A tryptophan on a helix near the target's N terminus is the landmark of this site, an aromatic side chain in largely acidic surroundings. The target is a transcriptional regulator from Alphaproteobacteria, possibly a single domain of it, and the binder is a nanobody. Every structure here is computed, and each effect on binding is a judgement drawn from a predicted interface, with nothing measured.

Target sequence: MPTNPEYVDWIVDQLSDFADVTTKRLFGGHAVLKDNLNFGLIFDDELYLKADEQNLQRFKSADSQQFTYQKADKTIYVSFWTVPETVIEDIDEFALWAHDAYDAALRAKKPKKKSKSK

Starting nanobody, numbered sequentially rather than by an antibody scheme: EVQLVESGGGLVQAGGSLRLSCAASGRTFNTRAMGWFRQAPGKERTFVARIKSLLGLTYYADSVKGRFTISRDNAKNTVYLQMNSLKPEDTAIYYCAAGFKISSPRDPQYWGQGTQVTVSS

Computed backbone of the complex, before any changes:
Amino acid sequence: MPTNPEYVDWIVDQLSDFADVTTKRLFGGHAVLKDNLNFGLIFDDELYLKADEQNLQRFKSADSQQFTYQKADKTIYVSFWTVPETVIEDIDEFALWAHDAYDAALRAKKPKKKSKSK
Amino acid sequence: EVQLVESGGGLVQAGGSLRLSCAASGRTFNTRAMGWFRQAPGKERTFVARIKSLLGLTYYADSVKGRFTISRDNAKNTVYLQMNSLKPEDTAIYYCAAGFKISSPRDPQYWGQGTQVTVSS
């Protein structure tokens, strides 16, 4: 399903307290970026934000859905999760979620992650 | 658990109009999408229309675009399908559906029992 331009514009406006974010067309949707770093996705008039261990619990507590796509005959799961509508509608709360998603995207970008065996 | 109850089906002449209703009840009213599928005899269940809870954004199958209108009454937790310029090809059981997304028959978490729409020539 195509994404409505009205939705994309509204998400950008709702993120104004966080940053002047940009969007980039993807196959079937849009990437949401700050400083050329992808921290969000828009597909089917739905926003997904980047998550890792540090911010994932809030998405699970909200019964959020993980973004998936099909590659060949397999379902690929990526670490982007839907945002509760009440959060998106609250510009101040949304900015906090966006900040944490951006930080998760920064952590995923860094090549020198140390694995701890304990 | 969400329960969906359709109403408004019936027999109508081609060119006529009909309005379907779907009342939602249960523990979770806040699904991200609600809408309609239909199933003609011997055919697969196919997408008709959906409305998103945020901003009320709509999407329609090409076969009904311009003739059908989906709308929502949040106070009544009810979704409507206004069907105009009906054709015999619109004859089907119409199912209300709800879930996170409802783009294909595999997507909805909840289904109504269906209401028959018959369009005579």

In the starting model, the binder's CDR2 lays Leu54, Leu55 and Leu57 along the helix bearing the target's Tyr7 and Trp10. The binder's Arg32, Arg50 and Lys52 form salt bridges with the target's acidic run of Asp44, Asp45 and Glu46, while Phe100 in CDR3 rests beside it. This design is the first running best, and all substitutions are in the binder.

## Design 1: position 54

The CDR2 substitution p.Leu54Ile underperforms the running best in silico. Leucine lies against the target's Trp10, Glu85 and Glu89. Isoleucine keeps Trp10 and Glu85 but trades Glu89 for Tyr7, and the binder's Arg50 loses touch with the target's Met1. Since the two side chains are isomers, shape probably matters more than hydrophobicity in this comparison.

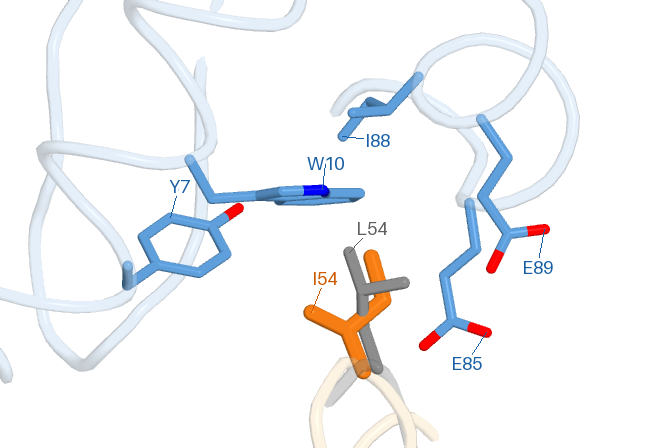
The substitution p.Leu54Ile, with the old side chain in gray, the new one in orange, and target residues including Tyr7, Trp10 and Glu89 in blue. In every panel, a dashed line is a polar contact in that particular model; the text goes by what most predictions agree on, which may be fewer bonds.

## Design 2: position 100

With p.Phe100His in CDR3, the modelled interaction gets much weaker. Phenylalanine sits against the target's Glu46, Gln65 and Thr82, whereas the histidine variant cannot be placed reliably. Those neighbours are polar, but their carbon atoms may offer a surface better suited to a nonpolar side chain than to an imidazole.

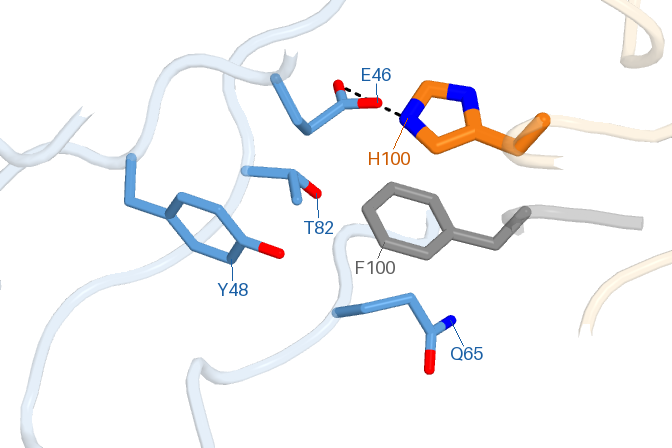
The substitution p.Phe100His beside the target's Glu46, Tyr48, Gln65 and Thr82.

## Design 3: position 55

In CDR2, p.Leu55Ile underperforms in silico. Leucine rests on the rings of the target's Tyr7 and Trp10. The variant's placement is uncertain, so there are no new contacts to compare, but branching next to the backbone may fit those rings less well.

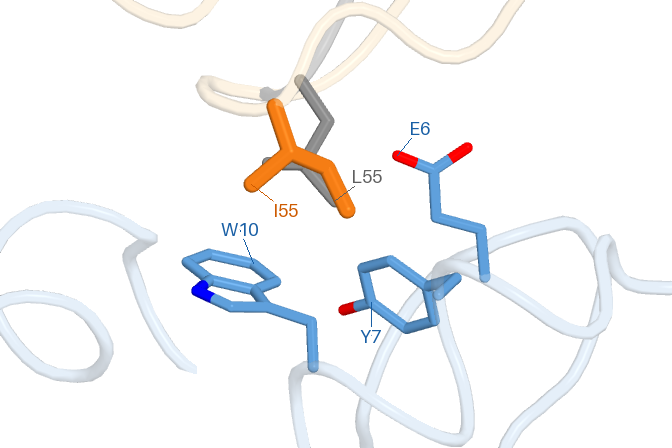
The substitution p.Leu55Ile near the target's Glu6, Tyr7 and Trp10.

## Design 4: position 57

The modelled interaction weakens sharply with p.Leu57Glu. This CDR2 leucine touches the target's Asn4, Glu6, Tyr7 and Asp45, and no dependable arrangement emerges without it. A likely reason is that glutamate gives up nonpolar contact while bringing negative charge close to two acids.

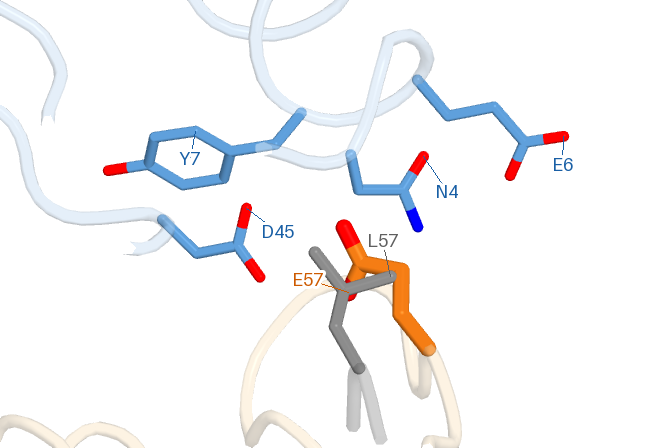
The substitution p.Leu57Glu among the target's Asn4, Glu6, Tyr7 and Asp45.

## Design 5: positions 32, 52 and 54

Together, p.Arg32Gln, p.Lys52Asn and p.Leu54Glu underperform by a wide margin in silico. In the running best, the binder's Arg32 (CDR1) and Lys52 (CDR2) both pair with the target's Glu46 and hydrogen-bond to the backbone of Val83 and Asp44, respectively. The variant, whose position is unresolved, removes both positive charges and adds an acid where Leu54 meets the target's Glu85 and Glu89. Any of these could hurt on an acidic surface.

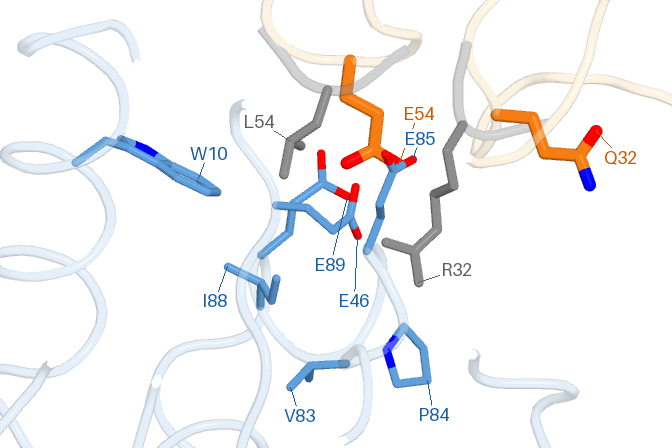
The substitutions p.Leu54Glu and p.Arg32Gln, laid onto the earlier design's pose, near the target's Trp10, Glu46, Glu85 and Glu89.

## Design 6: position 55

The substitution p.Leu55Tyr makes the modelled interaction far weaker. An aromatic ring could in principle stack on the target's Tyr7 or Trp10, but the prediction finds no convincing fit. Tyrosine may be too long and rigid for the space leucine fills.

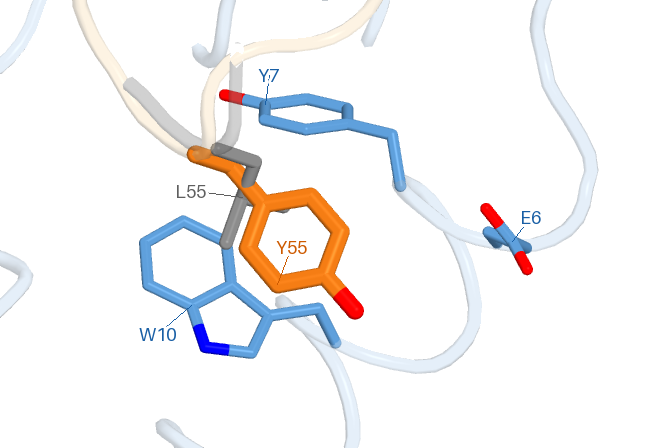
The substitution p.Leu55Tyr next to the target's Glu6, Tyr7 and Trp10.

## Design 7: position 55

Carrying p.Leu55Glu, the nanobody heavily underperforms the running best in silico. Leucine's contacts with the target's Tyr7 and Trp10 have no trustworthy counterpart in the variant. A carboxylate is costly to strip of water and probably a poor partner for aromatic faces, especially with the target's Glu6 nearby.

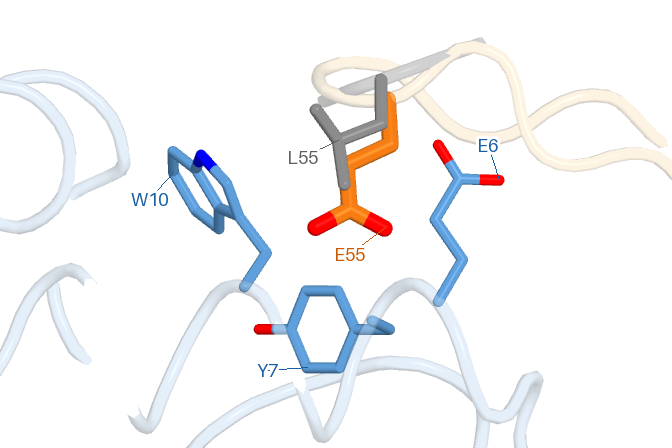
The substitution p.Leu55Glu, laid onto the earlier design's pose, with the target's Glu6, Tyr7 and Trp10.

## Design 8: positions 32, 57 and 100

Combining p.Arg32Lys, p.Leu57Ile and p.Phe100Arg leaves the modelled interaction much weaker. Lysine keeps the charge at 32 but may not reach both the target's Glu46 and the Val83 backbone as arginine does. Isoleucine reshapes the contact with the target's Tyr7, and arginine replaces the nonpolar ring that meets its Thr82. The complex is too uncertain to interpret, and the three effects cannot be separated.

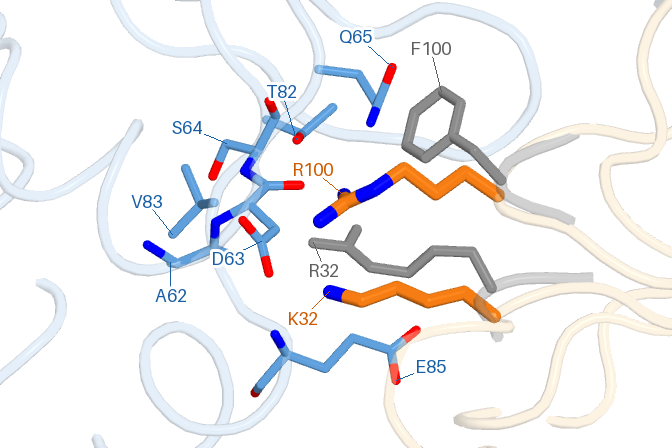
The substitutions p.Arg32Lys and p.Phe100Arg, laid onto the earlier design's pose, near the target's Asp63, Gln65, Thr82, Val83 and Glu85.

## Design 9: positions 54, 100 and 101

The combination of p.Leu54Arg, p.Phe100Leu and p.Lys101Arg outperforms the running best in silico. Arg54 leaves the target's Trp10, forms a salt bridge with Glu89 and hydrogen-bonds through its own backbone to Glu85. Leu100 keeps phenylalanine's partners. Where Lys101 only grazes the target's Asp44, Arg101 hydrogen-bonds to the backbone of Thr68. The binder's Lys52 also gains a salt bridge to Asp44. This design alone cannot say which substitution helps, and all three carry forward as the new running best.

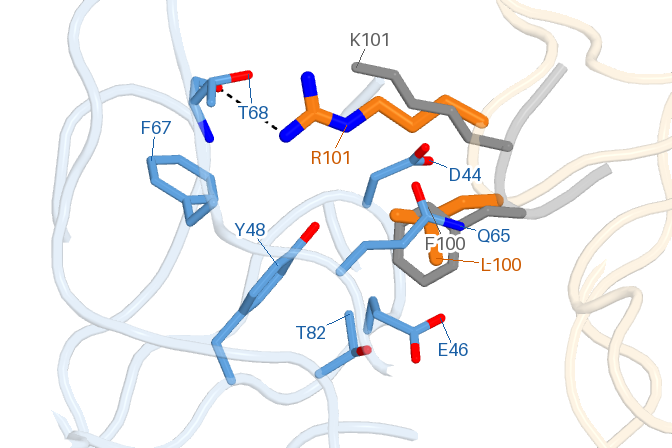
The substitutions p.Phe100Leu and p.Lys101Arg with the target's Asp44, Glu46, Gln65, Thr68 and Thr82.

## Design 10: position 100

A large drop in the modelled interaction follows p.Leu100His. Leucine lies on the target's Glu46, Gln65 and Thr82, and histidine again yields no settled complex. With phenylalanine and leucine both accommodated, the position appears to need nonpolar character more than a ring.

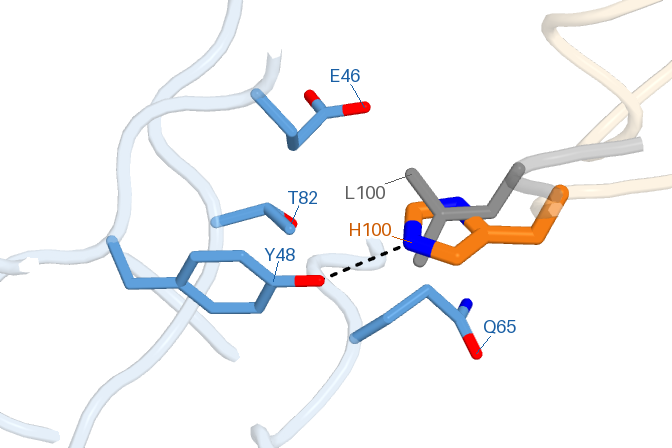
The substitution p.Leu100His facing the target's Glu46, Tyr48, Gln65 and Thr82.

## Design 11: positions 53, 57 and 103

As a group, p.Ser53Leu, p.Leu57Phe and p.Ser103Arg greatly underperform in silico. Leucine at 53 lacks the hydroxyl with which serine can hydrogen-bond to the target's Glu85. Phenylalanine adds bulk by the target's Tyr7, and arginine replaces a small CDR3 residue touching its Met1. Crowding is plausible, but without a reliable placement or single variants the cause stays open.

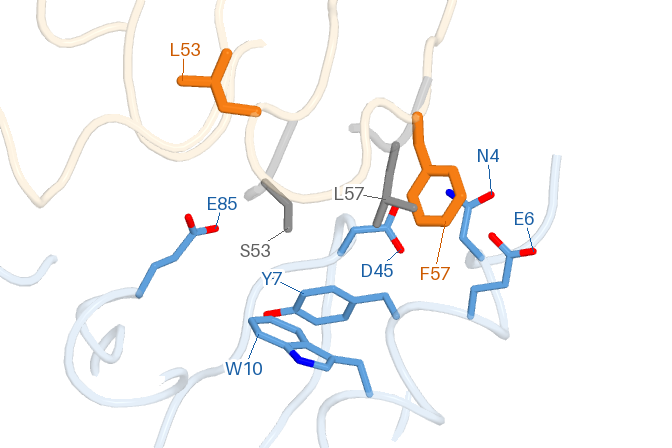
The substitutions p.Leu57Phe and p.Ser53Leu near the target's Tyr7, Trp10, Asp45 and Glu85.

## Design 12: position 102

The modelled interaction gets weaker with p.Ile102Phe in CDR3. Isoleucine makes no consistent contact with the target, and phenylalanine only brushes its Met1 and Asp44, while the binder's Ser103 loses Met1. The ring seems to add little useful surface, though such small changes do not fully explain the result.

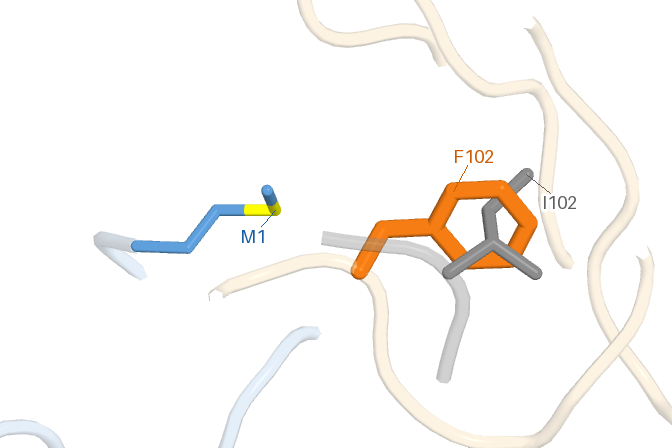
The substitution p.Ile102Phe beside the target's Met1.

## Design 13: positions 53, 54 and 55

Three adjacent CDR2 substitutions, p.Ser53Ile, p.Arg54Leu and p.Leu55Ile, make the modelled interaction far weaker. They remove the serine that bonds to the target's Glu85, the arginine paired with Glu89 and the leucine on Trp10, and the nanobody no longer docks convincingly. Isoleucine at 55 is already unfavorable alone in design 3, but this result cannot rank the other two substitutions.

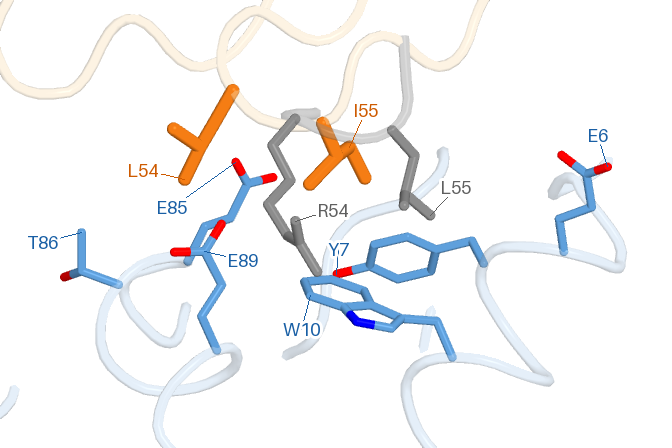
The substitutions p.Arg54Leu and p.Leu55Ile with the target's Tyr7, Trp10, Glu85 and Glu89.

## Design 14: position 101

The variant p.Arg101Tyr underperforms in silico. Tyrosine settles against the target's Phe43 and Asp44 and hydrogen-bonds to Tyr48, but gives up arginine's bond to the Thr68 backbone. That bond, or a positive charge near this acidic surface, is presumably worth more than the new contacts.

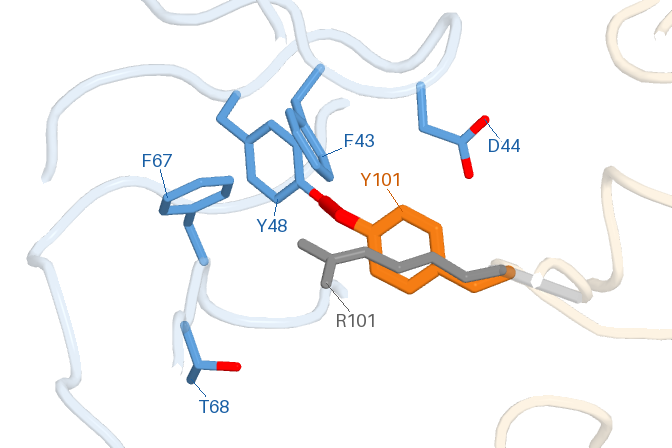
The substitution p.Arg101Tyr among the target's Phe43, Asp44, Tyr48 and Thr68.

## Design 15: position 55

With p.Leu55Gln, the nanobody underperforms substantially in silico. Leucine covers the target's Trp10 in the running best, and the glutamine variant has no well-defined position. Glutamine is uncharged, so repulsion cannot be the whole story at 55. Alongside isoleucine, tyrosine and glutamate, it suggests a need for both leucine's shape and its nonpolar tip.

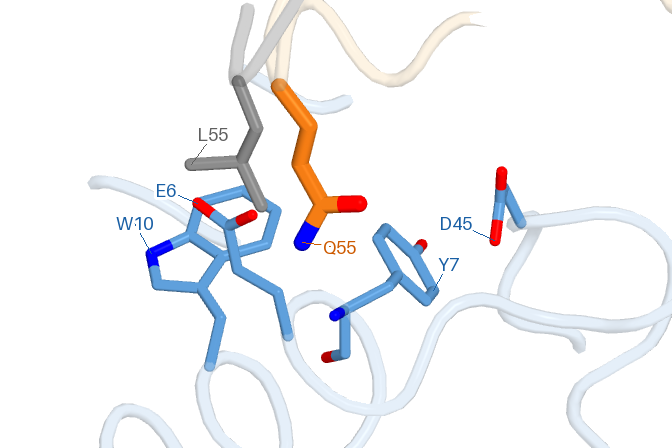
The substitution p.Leu55Gln, laid onto the earlier design's pose, near the target's Glu6, Tyr7, Trp10 and Asp45.

## Design 16: position 54

On its own, p.Arg54Leu makes the modelled interaction much stronger and gives a new running best. The salt bridge to the target's Glu89 goes, but leucine nestles against Trp10, Glu85, Ile88 and Glu89 and keeps the backbone hydrogen bond to Glu85. Elsewhere, the binder's Phe29 and Asn30 engage the target's Asp63 and Leu100 reaches Tyr48, although Lys52 loses its salt bridge to Asp44.

Filling the space by the tryptophan appears to matter more than pairing charges. It follows that the gain in design 9 probably comes from CDR3 despite Arg54, and the loss in design 13 from one or both isoleucines.

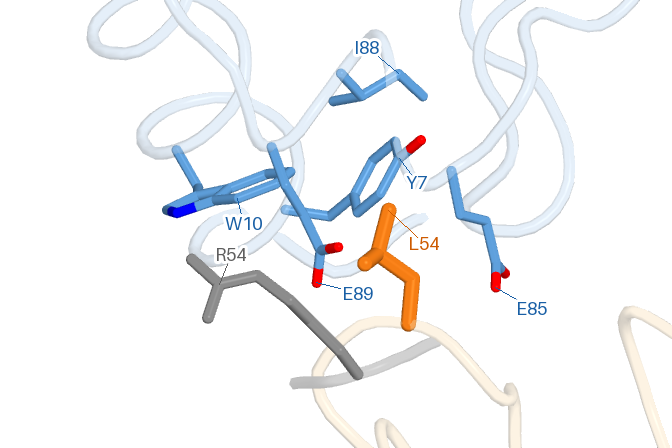
The substitution p.Arg54Leu with the target's Tyr7, Trp10, Glu85, Ile88 and Glu89.

## Design 17: position 54

The substitution p.Leu54Lys underperforms the running best by a large margin in silico. Like arginine, lysine forms a salt bridge with the target's Glu89 and keeps the backbone bond to Glu85, but abandons Trp10 and Ile88. The binder's Lys52 regains its bridge to Asp44, while Leu100 loses the target's Tyr48. Again, added ion pairs do not seem to repay lost hydrophobic contact.

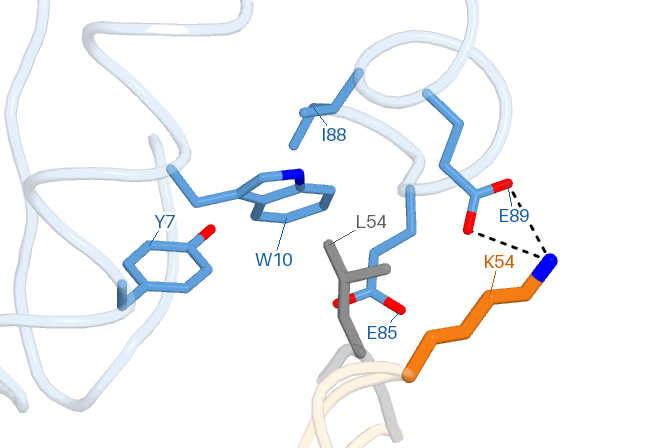
The substitution p.Leu54Lys with the target's Tyr7, Trp10, Glu85, Ile88 and Glu89.

## The overall best and the site

Design 16 is the overall best. It differs from the start only by p.Phe100Leu and p.Lys101Arg, whose separate contributions are untested. It far outperforms the start in silico, and its predicted interface is moderately confident.

Final sequence: EVQLVESGGGLVQAGGSLRLSCAASGRTFNTRAMGWFRQAPGKERTFVARIKSLLGLTYYADSVKGRFTISRDNAKNTVYLQMNSLKPEDTAIYYCAAGLRISSPRDPQYWGQGTQVTVSS

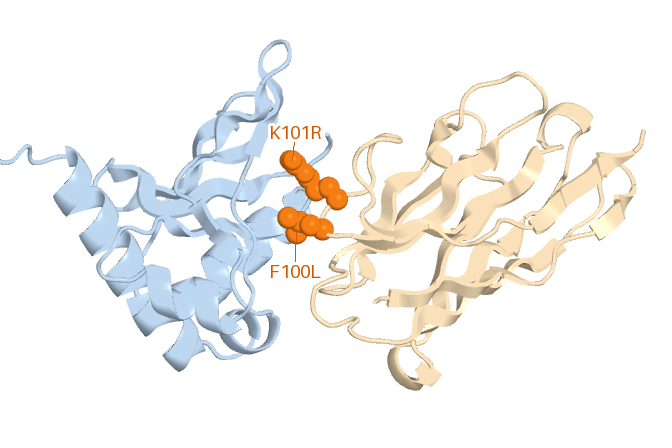
The final complex, with the target in pale blue, the binder in pale orange and the side chains that differ from the start as orange spheres.

Against this target, the predictions favor leucines in CDR2: at 54 between the target's Trp10 and Ile88, at 55 on Tyr7 and Trp10, and at 57 by Tyr7 and Asp45. In CDR3 they favor a nonpolar residue at 100, over the target's Glu46, Tyr48, Gln65 and Thr82, and arginine at 101, reaching the Thr68 backbone. The binder's Arg32, Arg50 and Lys52 meet the acidic run from Asp44 to Glu46, and Ser53 bonds to Glu85. These look worth keeping, though none is tested alone.

The predictions disfavor isoleucine at 54 or 55, polar or bulky replacements at 55, glutamate at 57, histidine at 100, tyrosine at 101 and phenylalanine at 102. They also argue against a positive charge at 54, despite the nearby acids. Charge appears best placed at the target's acidic run, with closely fitting nonpolar side chains reserved for Trp10 and its neighbours.